# A nanobody against a type I restriction enzyme R protein domain

A histidine sits on a strand of the target, beside a short loop and a helix, and all three binding loops of the starting nanobody reach it. The target is a Bacteroidia protein containing the N-terminal domain of a type I restriction enzyme R protein. Every structure and binding effect described here is computed, and none is measured.

Target sequence: MQALKLPPFDARVKEEKGKKHIFDIIRKKFVVLTPEEWVRQHFIHFMLAAKYPASLMAVERMVVVNGLRQRADIVLYNRQGKPALIVECKAPEVPVNNTTLAQAARYNIPLQVDYLVVTNGMDNYCILLDKTGQNHQVIGQMPDFETINGKTV

Starting nanobody: QVQLVESGGGSVQAGGSLRLSCAASGQPIILLTMGWFRQAPGKEREGVAALSALYGSTYYADSVKGRFTVSLDNAKNTVYLQMNSLKPEDTALYYCAAANRSTGRVLGESLYAYWGQGTQVTVSA

A model of the two together, with the target as the first chain:
């Protein structure tokens, strides 16, 4: 698999029915290893290394907010049980550019989630969105969990 | 890190037009607030125009409203300032600037962390 600009981790890989599978520590199962899954698994471990609670993370989970339903690649919930940070994962060869970032932001603004991360494993952007959907801030580093949890909706 | 390179400056007669360009690299402009500032000799630098690219919001100083238009080209990661009906008092060194947030006074210098080197605009009577 392609080397990423995310910290390496001890990946568990096996082959099953001619396809490689990678162990997902959040979903506790092997999943098909695709280029996008490689990015997703790297980002999961990056979040765990940053001390985000595993018990508040979900992977490929349907997120429902105010009647809107969206499947999130990775979602982190705050201690009140509300989605607080969403990660959109792309395969490394998919550019993270003006078009993809605009689409991701506009798709996620109605969910009123505080943080949006967009990553292809080579370029990573963390964006703090306000509740009005009219303002945002680009964050240079992933915020710590207490900062995320303190952004109660 | 965001790098900004202005171009398109020059000399023009009063009533003429110029288009300034600001090519950004290092970060997609869709996430940025892009501002245009100018500094005439002996004056403080002032905000002229700004664009919040994600939301499509534009802002103009009263002195340039109706004459200047800010726009963007996402494919080129570039912001433009179209300057029409130019006056001698528009003579200045024009700067492109970028900010990582959209809140605050978007025509105020303090919002902006990244600056270009400037391009000269000279308007003759």
């Amino acid at each position: 698999m392609q080397a990423l600009k995310l910290p390496p981790f001890d990946a568990r890989v096996k082959e099953e029915k001619g396809k490689k599978h990678i162990f997902d520590i959040i979903r506790k199962k092997f999943v098909v290893l695709t280029p996008e899954e490689w990015v997703r698994q790297h980002f999961i471990h990056f979040m765990l290394a940053a001390k985000y609670p595993a018990s508040l993370m979900a992977v490929e989970r349907m997120v429902v907010v105010n009647g809107l339903r969206q499947r999130a690649d990775i979602v982190l919930y705050n201690r009140q049980g509300k989605p607080a940070l969403i990660v959109e994962c792309k395969a490394p060869e998919v550019p993270v550019n003006n078009t993809t970032l605009a689409q991701a932001a506009r798709y996620n603004i109605p969910l009123q989630v505080d943080y949006l991360v967009v990553t292809n494993g080579m370029d990573n952007y963390c964006i703090l969105l306000d509740k009005t959907g009219q303002n945002h801030q680009v964050i240079g580093q992933m915020p710590d969990f207490e900062t995320i949890n303190g952004k109660t909706v | 890190q965001v790098q900004l390179v202005e171009s398109g400056g020059g000399s023009v007669q009063a009533g003429g037009s110029l288009r300034l360009s600001c090519a950004a690299s290092g970060q997609p402009i869709i996430l940025l607030t892009m501002g245009w500032f100018r500094q005439a000799p002996g004056k403080e630098r002032e905000g002229v125009a700004a664009l919040s690219a994600l939301y499509g919001s534009t802002y103009y100083a009263d002195s340039v409203k109706g004459r200047f238009t800010v726009s963007l080209d996402n494919a080129k990661n570039t912001v433009y300032l179209q300057m029409n009906s130019l006056k001698p008092e528009d003579t200045a060194l024009y700067y492109c600037a970028a900010a990582n947030r959209s809140t605050g006074r978007v025509l105020g210098e303090s919002l902006y962390a990244y600056w270009g080197q400037g391009t000269q605009v000279t308007v003759s009577a």

Residues are numbered sequentially along each chain, not by an antibody scheme. Each candidate is made from the working design, the best so far, and compared with it.

## The helix face and the neighboring loop

The predicted effect of tyrosine in place of Ile30, together with proline in place of Tyr55, is strongly detrimental. Ile30, in CDR1, lies against the target's Asn98, Leu101 and Ala102, while Tyr55, in CDR2, covers target residues Gln134 to His136. The candidate has no reliable pose, and neither replacement can be blamed alone.

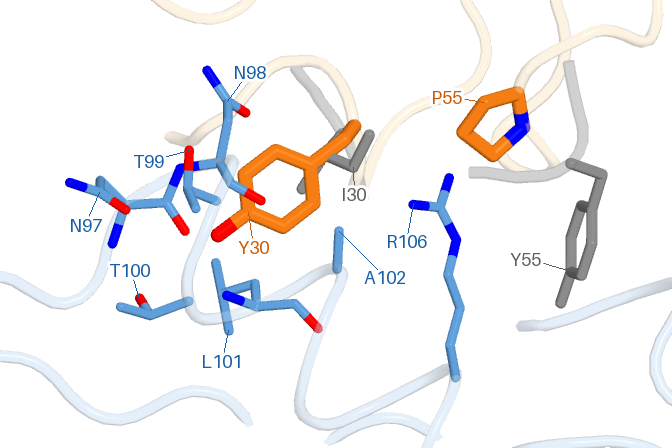
Tyrosine 30 and proline 55 of the binder, overlaid on the earlier pose near target Asn98, Leu101 and Ala102, with old side chains gray, new ones orange and target residues blue. In every panel, a dashed line is a polar contact in that particular model; only those that persist from model to model count as bonds in the text.

As for phenylalanine in place of Tyr55, the nanobody is expected to bind far worse. Tyrosine hydrogen-bonds to the target's His136 and Asn135 backbone. Phenylalanine lacks the hydroxyl, which may matter, but no dependable pose emerges to show it.

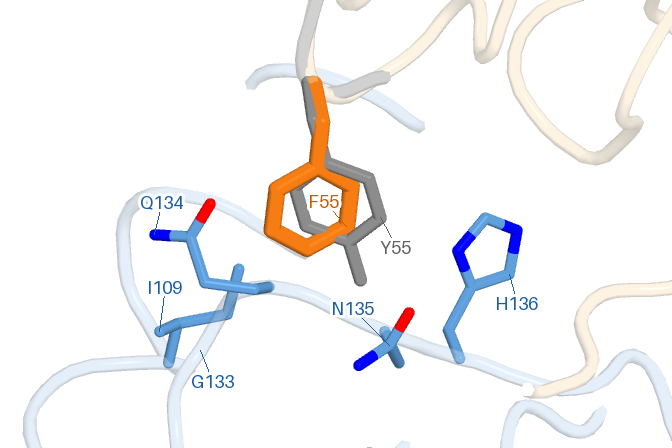
Phenylalanine in place of Tyr55, overlaid on the earlier pose beside target Gln134, Asn135 and His136.

Carrying isoleucine in place of Leu54, the nanobody forms a modelled interaction that roughly matches the working design's. Leucine, in CDR2, touches the target's Ala102, Ala105 and His136, and its backbone bonds to Arg106. Isoleucine keeps Ala105 and His136 and gains Ile127, although the other two contacts and a few elsewhere disappear. A similar aliphatic side chain apparently suits this spot, but leucine stays.

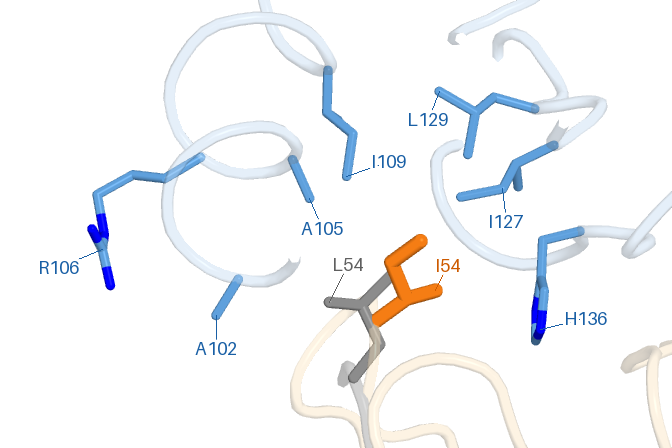
Isoleucine in place of Leu54, among target Ala102, Ala105, Ile127 and His136.

## The strand and the adjoining helix

Glycine in place of Thr103 has a favorable effect on predicted binding. Threonine, in CDR3, rests against the target's Asn135, whereas glycine hydrogen-bonds to it through the backbone. Removing the side chain may let the loop settle more easily. This candidate becomes the working design.

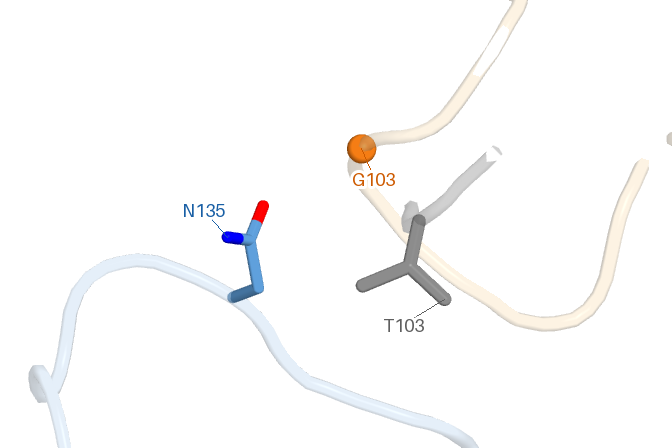
Glycine in place of Thr103, beside target Asn135.

With tyrosine in place of Leu54, the nanobody ends up binding far worse in the prediction. The ring touches the target's Ala102, Ala105 and Ile109 but gives up His136 and the Arg106 bond, and Gly103 of the binder loses its new hydrogen bond. Tyrosine is probably too large for the space between helix and strand.

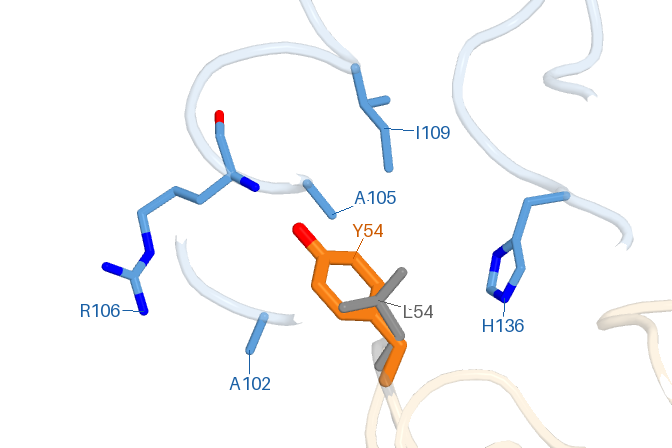
Tyrosine in place of Leu54, near target Ala102, Ala105 and Ile109.

Carrying arginine in place of Ser102, the nanobody forms a much weaker computed interaction. Serine, in CDR3, pairs backbones with the target's His136 and also bonds to Asn135. Arginine keeps the pairing and reaches target residues Leu128 to Asp130, but drops the Asn135 bond, while the binder's Pro28 and Leu54 lose contacts. The long side chain seems to unseat other parts of the interface.

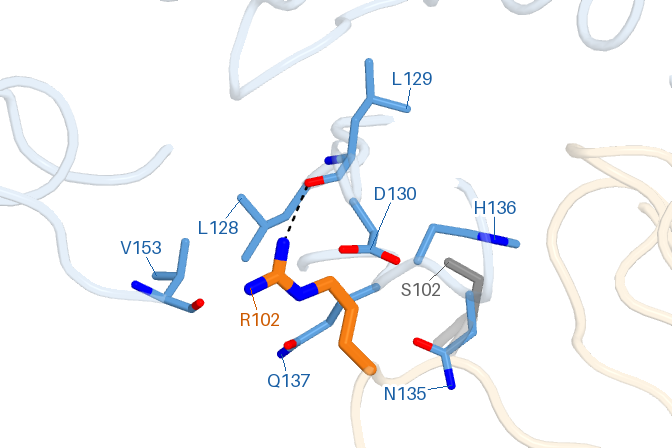
Arginine in place of Ser102 near target Leu129, Asp130 and His136, with the old binder overlaid on the new pose.

## The edges of the site

The effect of aspartate in place of Tyr55 is predicted to be about neutral. Aspartate makes no lasting contact with the target loop that tyrosine covers, though the binder's Leu31 gains packing on target His136. The contacts do not explain why this is tolerated when phenylalanine is not. Tyrosine is retained.

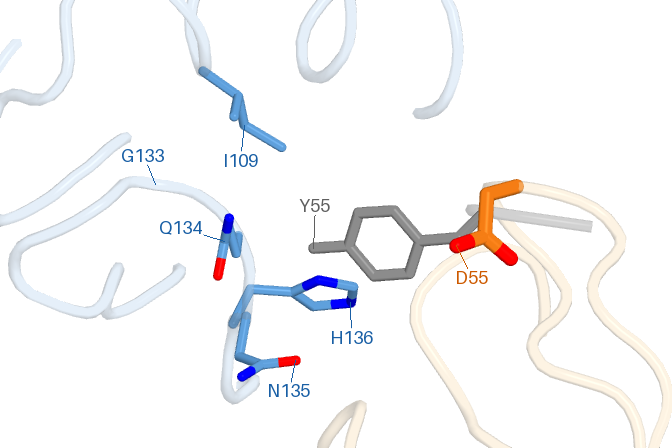
Aspartate in place of Tyr55, near target Gln134, Asn135 and His136.

As for phenylalanine in place of Pro28, modelled binding is far worse. Proline, in CDR1, meets the target's Asn97, Asn98, Leu101 and Tyr125. Phenylalanine keeps all four and adds Val96, yet the binder's residue 100 loses its backbone pairing with target Val138, and Tyr55 its bond to target His136. Proline's compact, rigid ring may help position the whole nanobody.

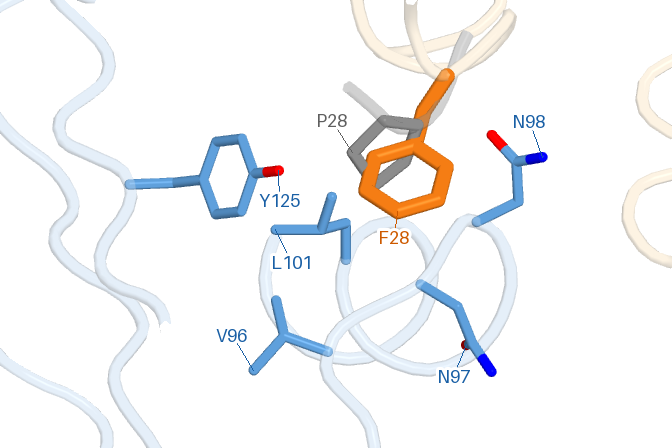
Phenylalanine in place of Pro28, near target Val96, Asn98, Leu101 and Tyr125.

## CDR1 and CDR3 across helix and strand

Carrying tyrosine in place of Ile30 and aspartate in place of Gly103, the nanobody is expected to interact far more weakly. No reliable pose remains. The ring could crowd the target's helix, or aspartate could disturb the backbone bond to its Asn135, but the two effects cannot be separated.

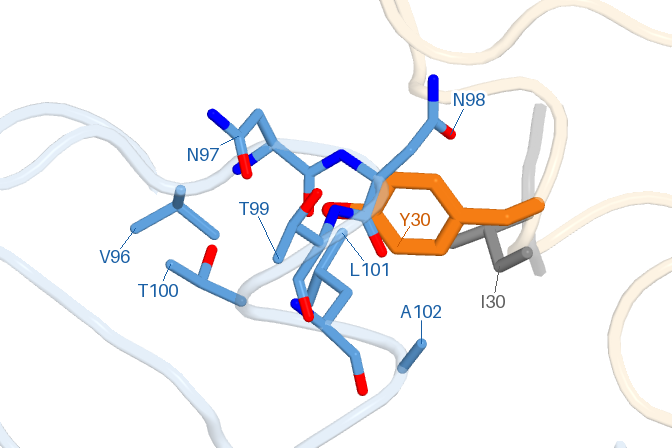
Tyrosine in place of Ile30, overlaid on the earlier pose near target Asn98, Leu101 and Ala102.

The computed effect of tyrosine in place of Leu31, with methionine in place of Asn100, is severely detrimental. Leu31 sits among the target's Leu101, Ile127 and Val138, and Asn100 pairs backbones with that valine. Tyrosine might overfill this hydrophobic patch, but the pose is uncertain and neither replacement is tested alone.

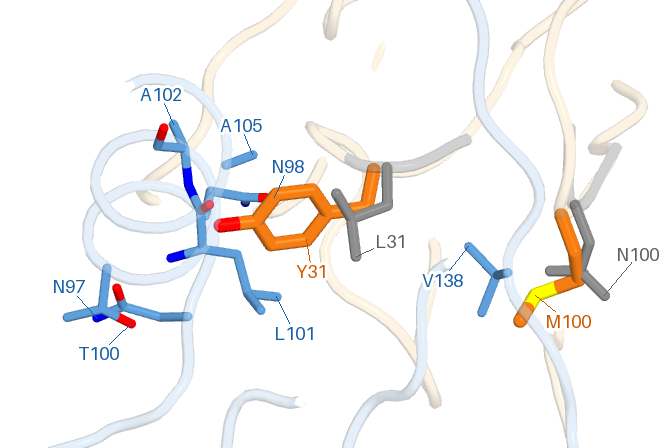
Tyrosine 31 and methionine 100 of the binder, overlaid on the earlier pose near target Leu101 and Val138.

With aspartate in place of Ser102, predicted binding ends up far worse. Aspartate still hydrogen-bonds to the target's His136, but loses the backbone pairing with it and the bond to Asn135. As with arginine, the binder's Pro28 and Leu54 shed contacts, suggesting a position that needs a small, neutral residue.

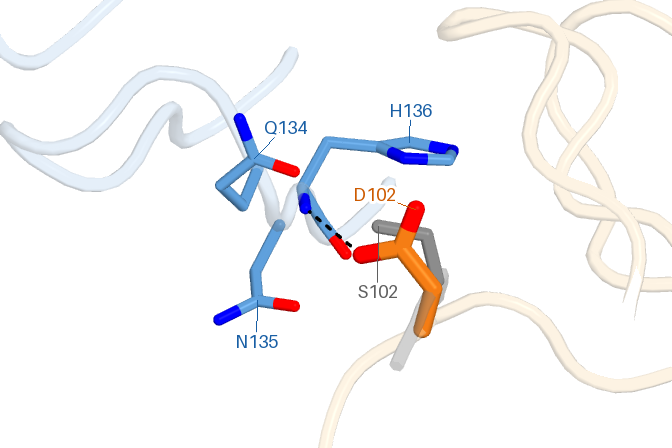
Aspartate in place of Ser102, beside target Gln134, Asn135 and His136.

Carrying asparagine in place of Pro28, the nanobody forms a far weaker modelled interaction and finds no dependable pose. Asparagine is more flexible and less suited to the target's Leu101 and Tyr125. As with phenylalanine, losing proline's backbone restraint is a plausible cause.

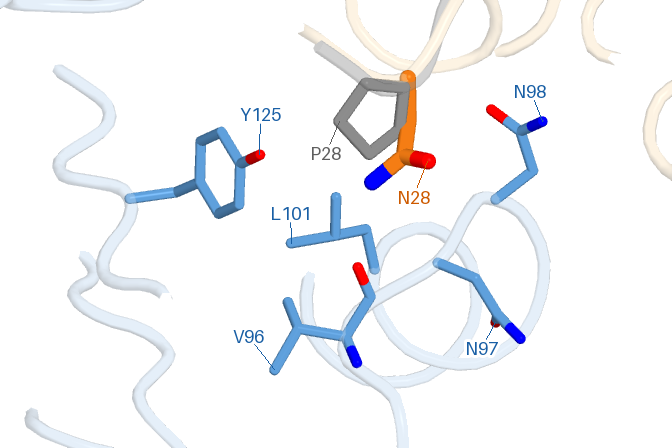
Asparagine in place of Pro28, overlaid on the earlier pose near target Asn98, Leu101 and Tyr125.

## Around the target's histidine

Lysine in place of Ser52, combined with leucine in place of Asn100, has a favorable predicted effect. Serine, in CDR2, has no stable contact, whereas lysine's long side chain can donate hydrogen bonds and reaches the target's Gln134 backbone and Asn135. Leucine preserves the pairing and packing with target Val138, a fitting hydrophobic neighbor. The binder's Gly103 loses its bond and Pro28 some packing. Neither replacement can take sole credit, and both enter the working design.

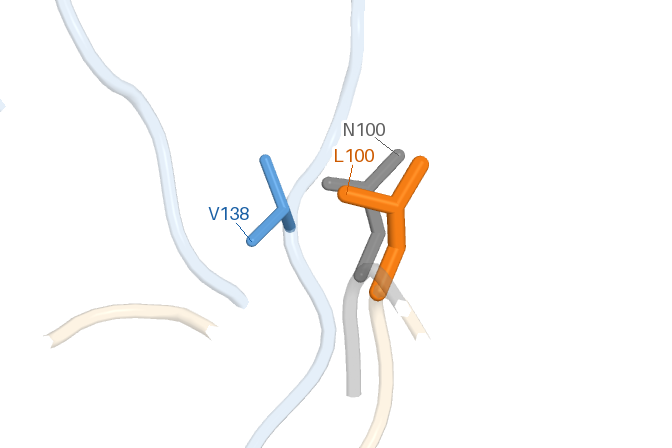
Leucine in place of Asn100, beside target Val138.

As for leucine in place of Tyr55, the nanobody is predicted to bind much worse. Leucine touches only the target's Gln134 and makes none of tyrosine's hydrogen bonds, while the binder's Lys52 and Leu54 also lose contacts. Given the aspartate result, a purely nonpolar side chain may be the difficulty, rather than lost contact alone.

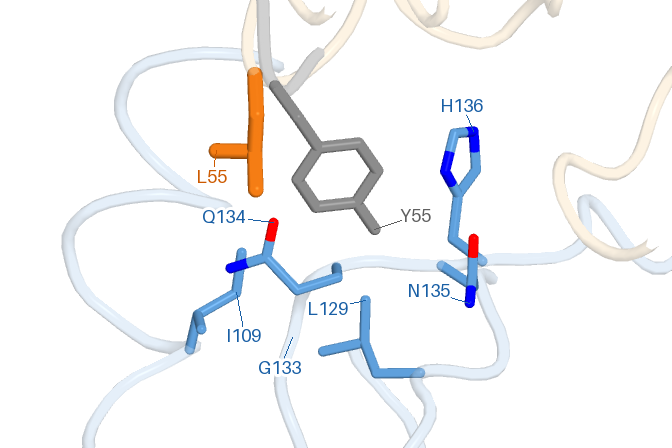
Leucine in place of Tyr55, near target Gln134, Asn135 and His136.

Carrying leucine in place of Ile30 and tyrosine in place of Ser102, the nanobody forms a far weaker computed interaction. Leucine reproduces isoleucine's contacts, but tyrosine loses the backbone pairing with the target's His136 and the bond to Asn135. This points to position 102, in line with the other replacements there, without isolating it.

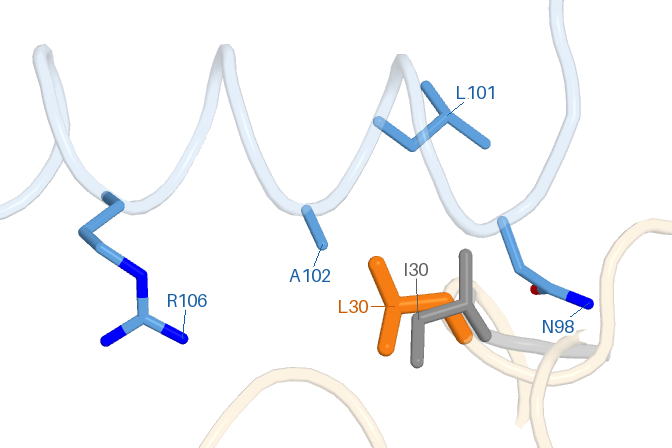
Leucine in place of Ile30, near target Asn98, Leu101 and Ala102.

The effect of glutamate in place of Leu54 on predicted binding is strongly detrimental, and no reliable pose is found. Burying a charge where leucine meets the target's Ala102 and Ala105 is probably costly, even with its Arg106 nearby.

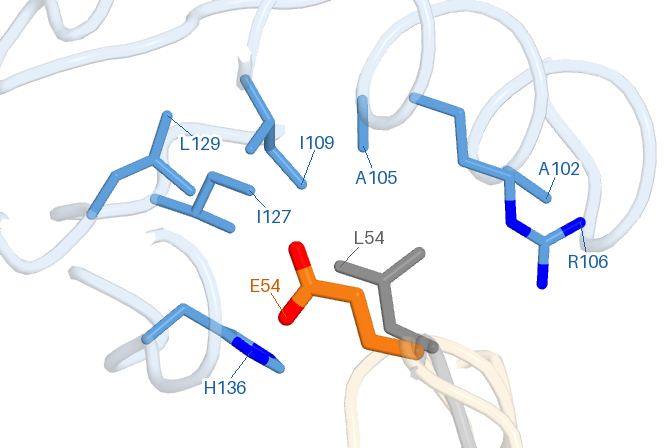
Glutamate in place of Leu54, overlaid on the earlier pose near target Ala102, Ala105 and Arg106.

## What the target asks of a binder

The best design carries Lys52, Leu100 and Gly103. Its modelled interface is confident, and it is predicted to bind far better than the starting nanobody.

Final sequence: QVQLVESGGGSVQAGGSLRLSCAASGQPIILLTMGWFRQAPGKEREGVAALKALYGSTYYADSVKGRFTVSLDNAKNTVYLQMNSLKPEDTALYYCAAALRSGGRVLGESLYAYWGQGTQVTVSA

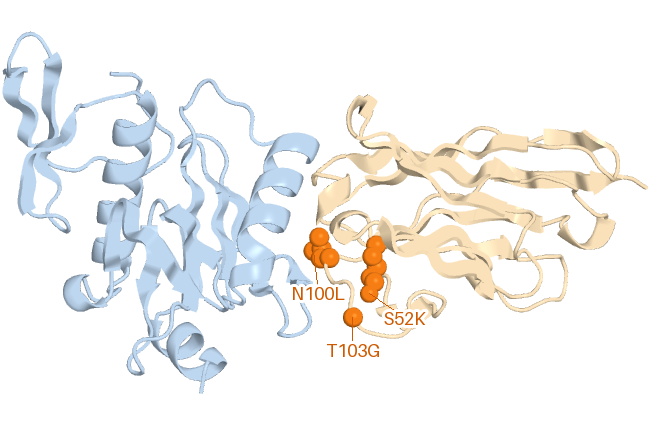
The final complex, with the target pale blue, the binder pale orange and side chains that differ from the start shown as orange spheres.

On the helix side, the predictions favor proline at binder position 28 and leucine or isoleucine at 54. Aliphatic Ile30 and Leu31 cover the target's Leu101 and its neighbors, though neither is varied alone. The binder's Ile29, Asn74 and Asn77 hydrogen-bond to target Asn98 and remain untested.

Along the strand and loop, the predictions favor backbone pairing of binder positions 100 and 102 with target Val138 and His136, using a small serine at 102. They also favor glycine at 103, Lys52 and Leu100 as a pair, and tyrosine at 55, where aspartate is tolerated in an earlier design. They argue against phenylalanine or asparagine at 28, tyrosine or glutamate at 54, purely nonpolar residues at 55, and large or charged ones at 102. Added contacts appear to be of little use when they cost the binder its pairing with the strand or its seat on the helix.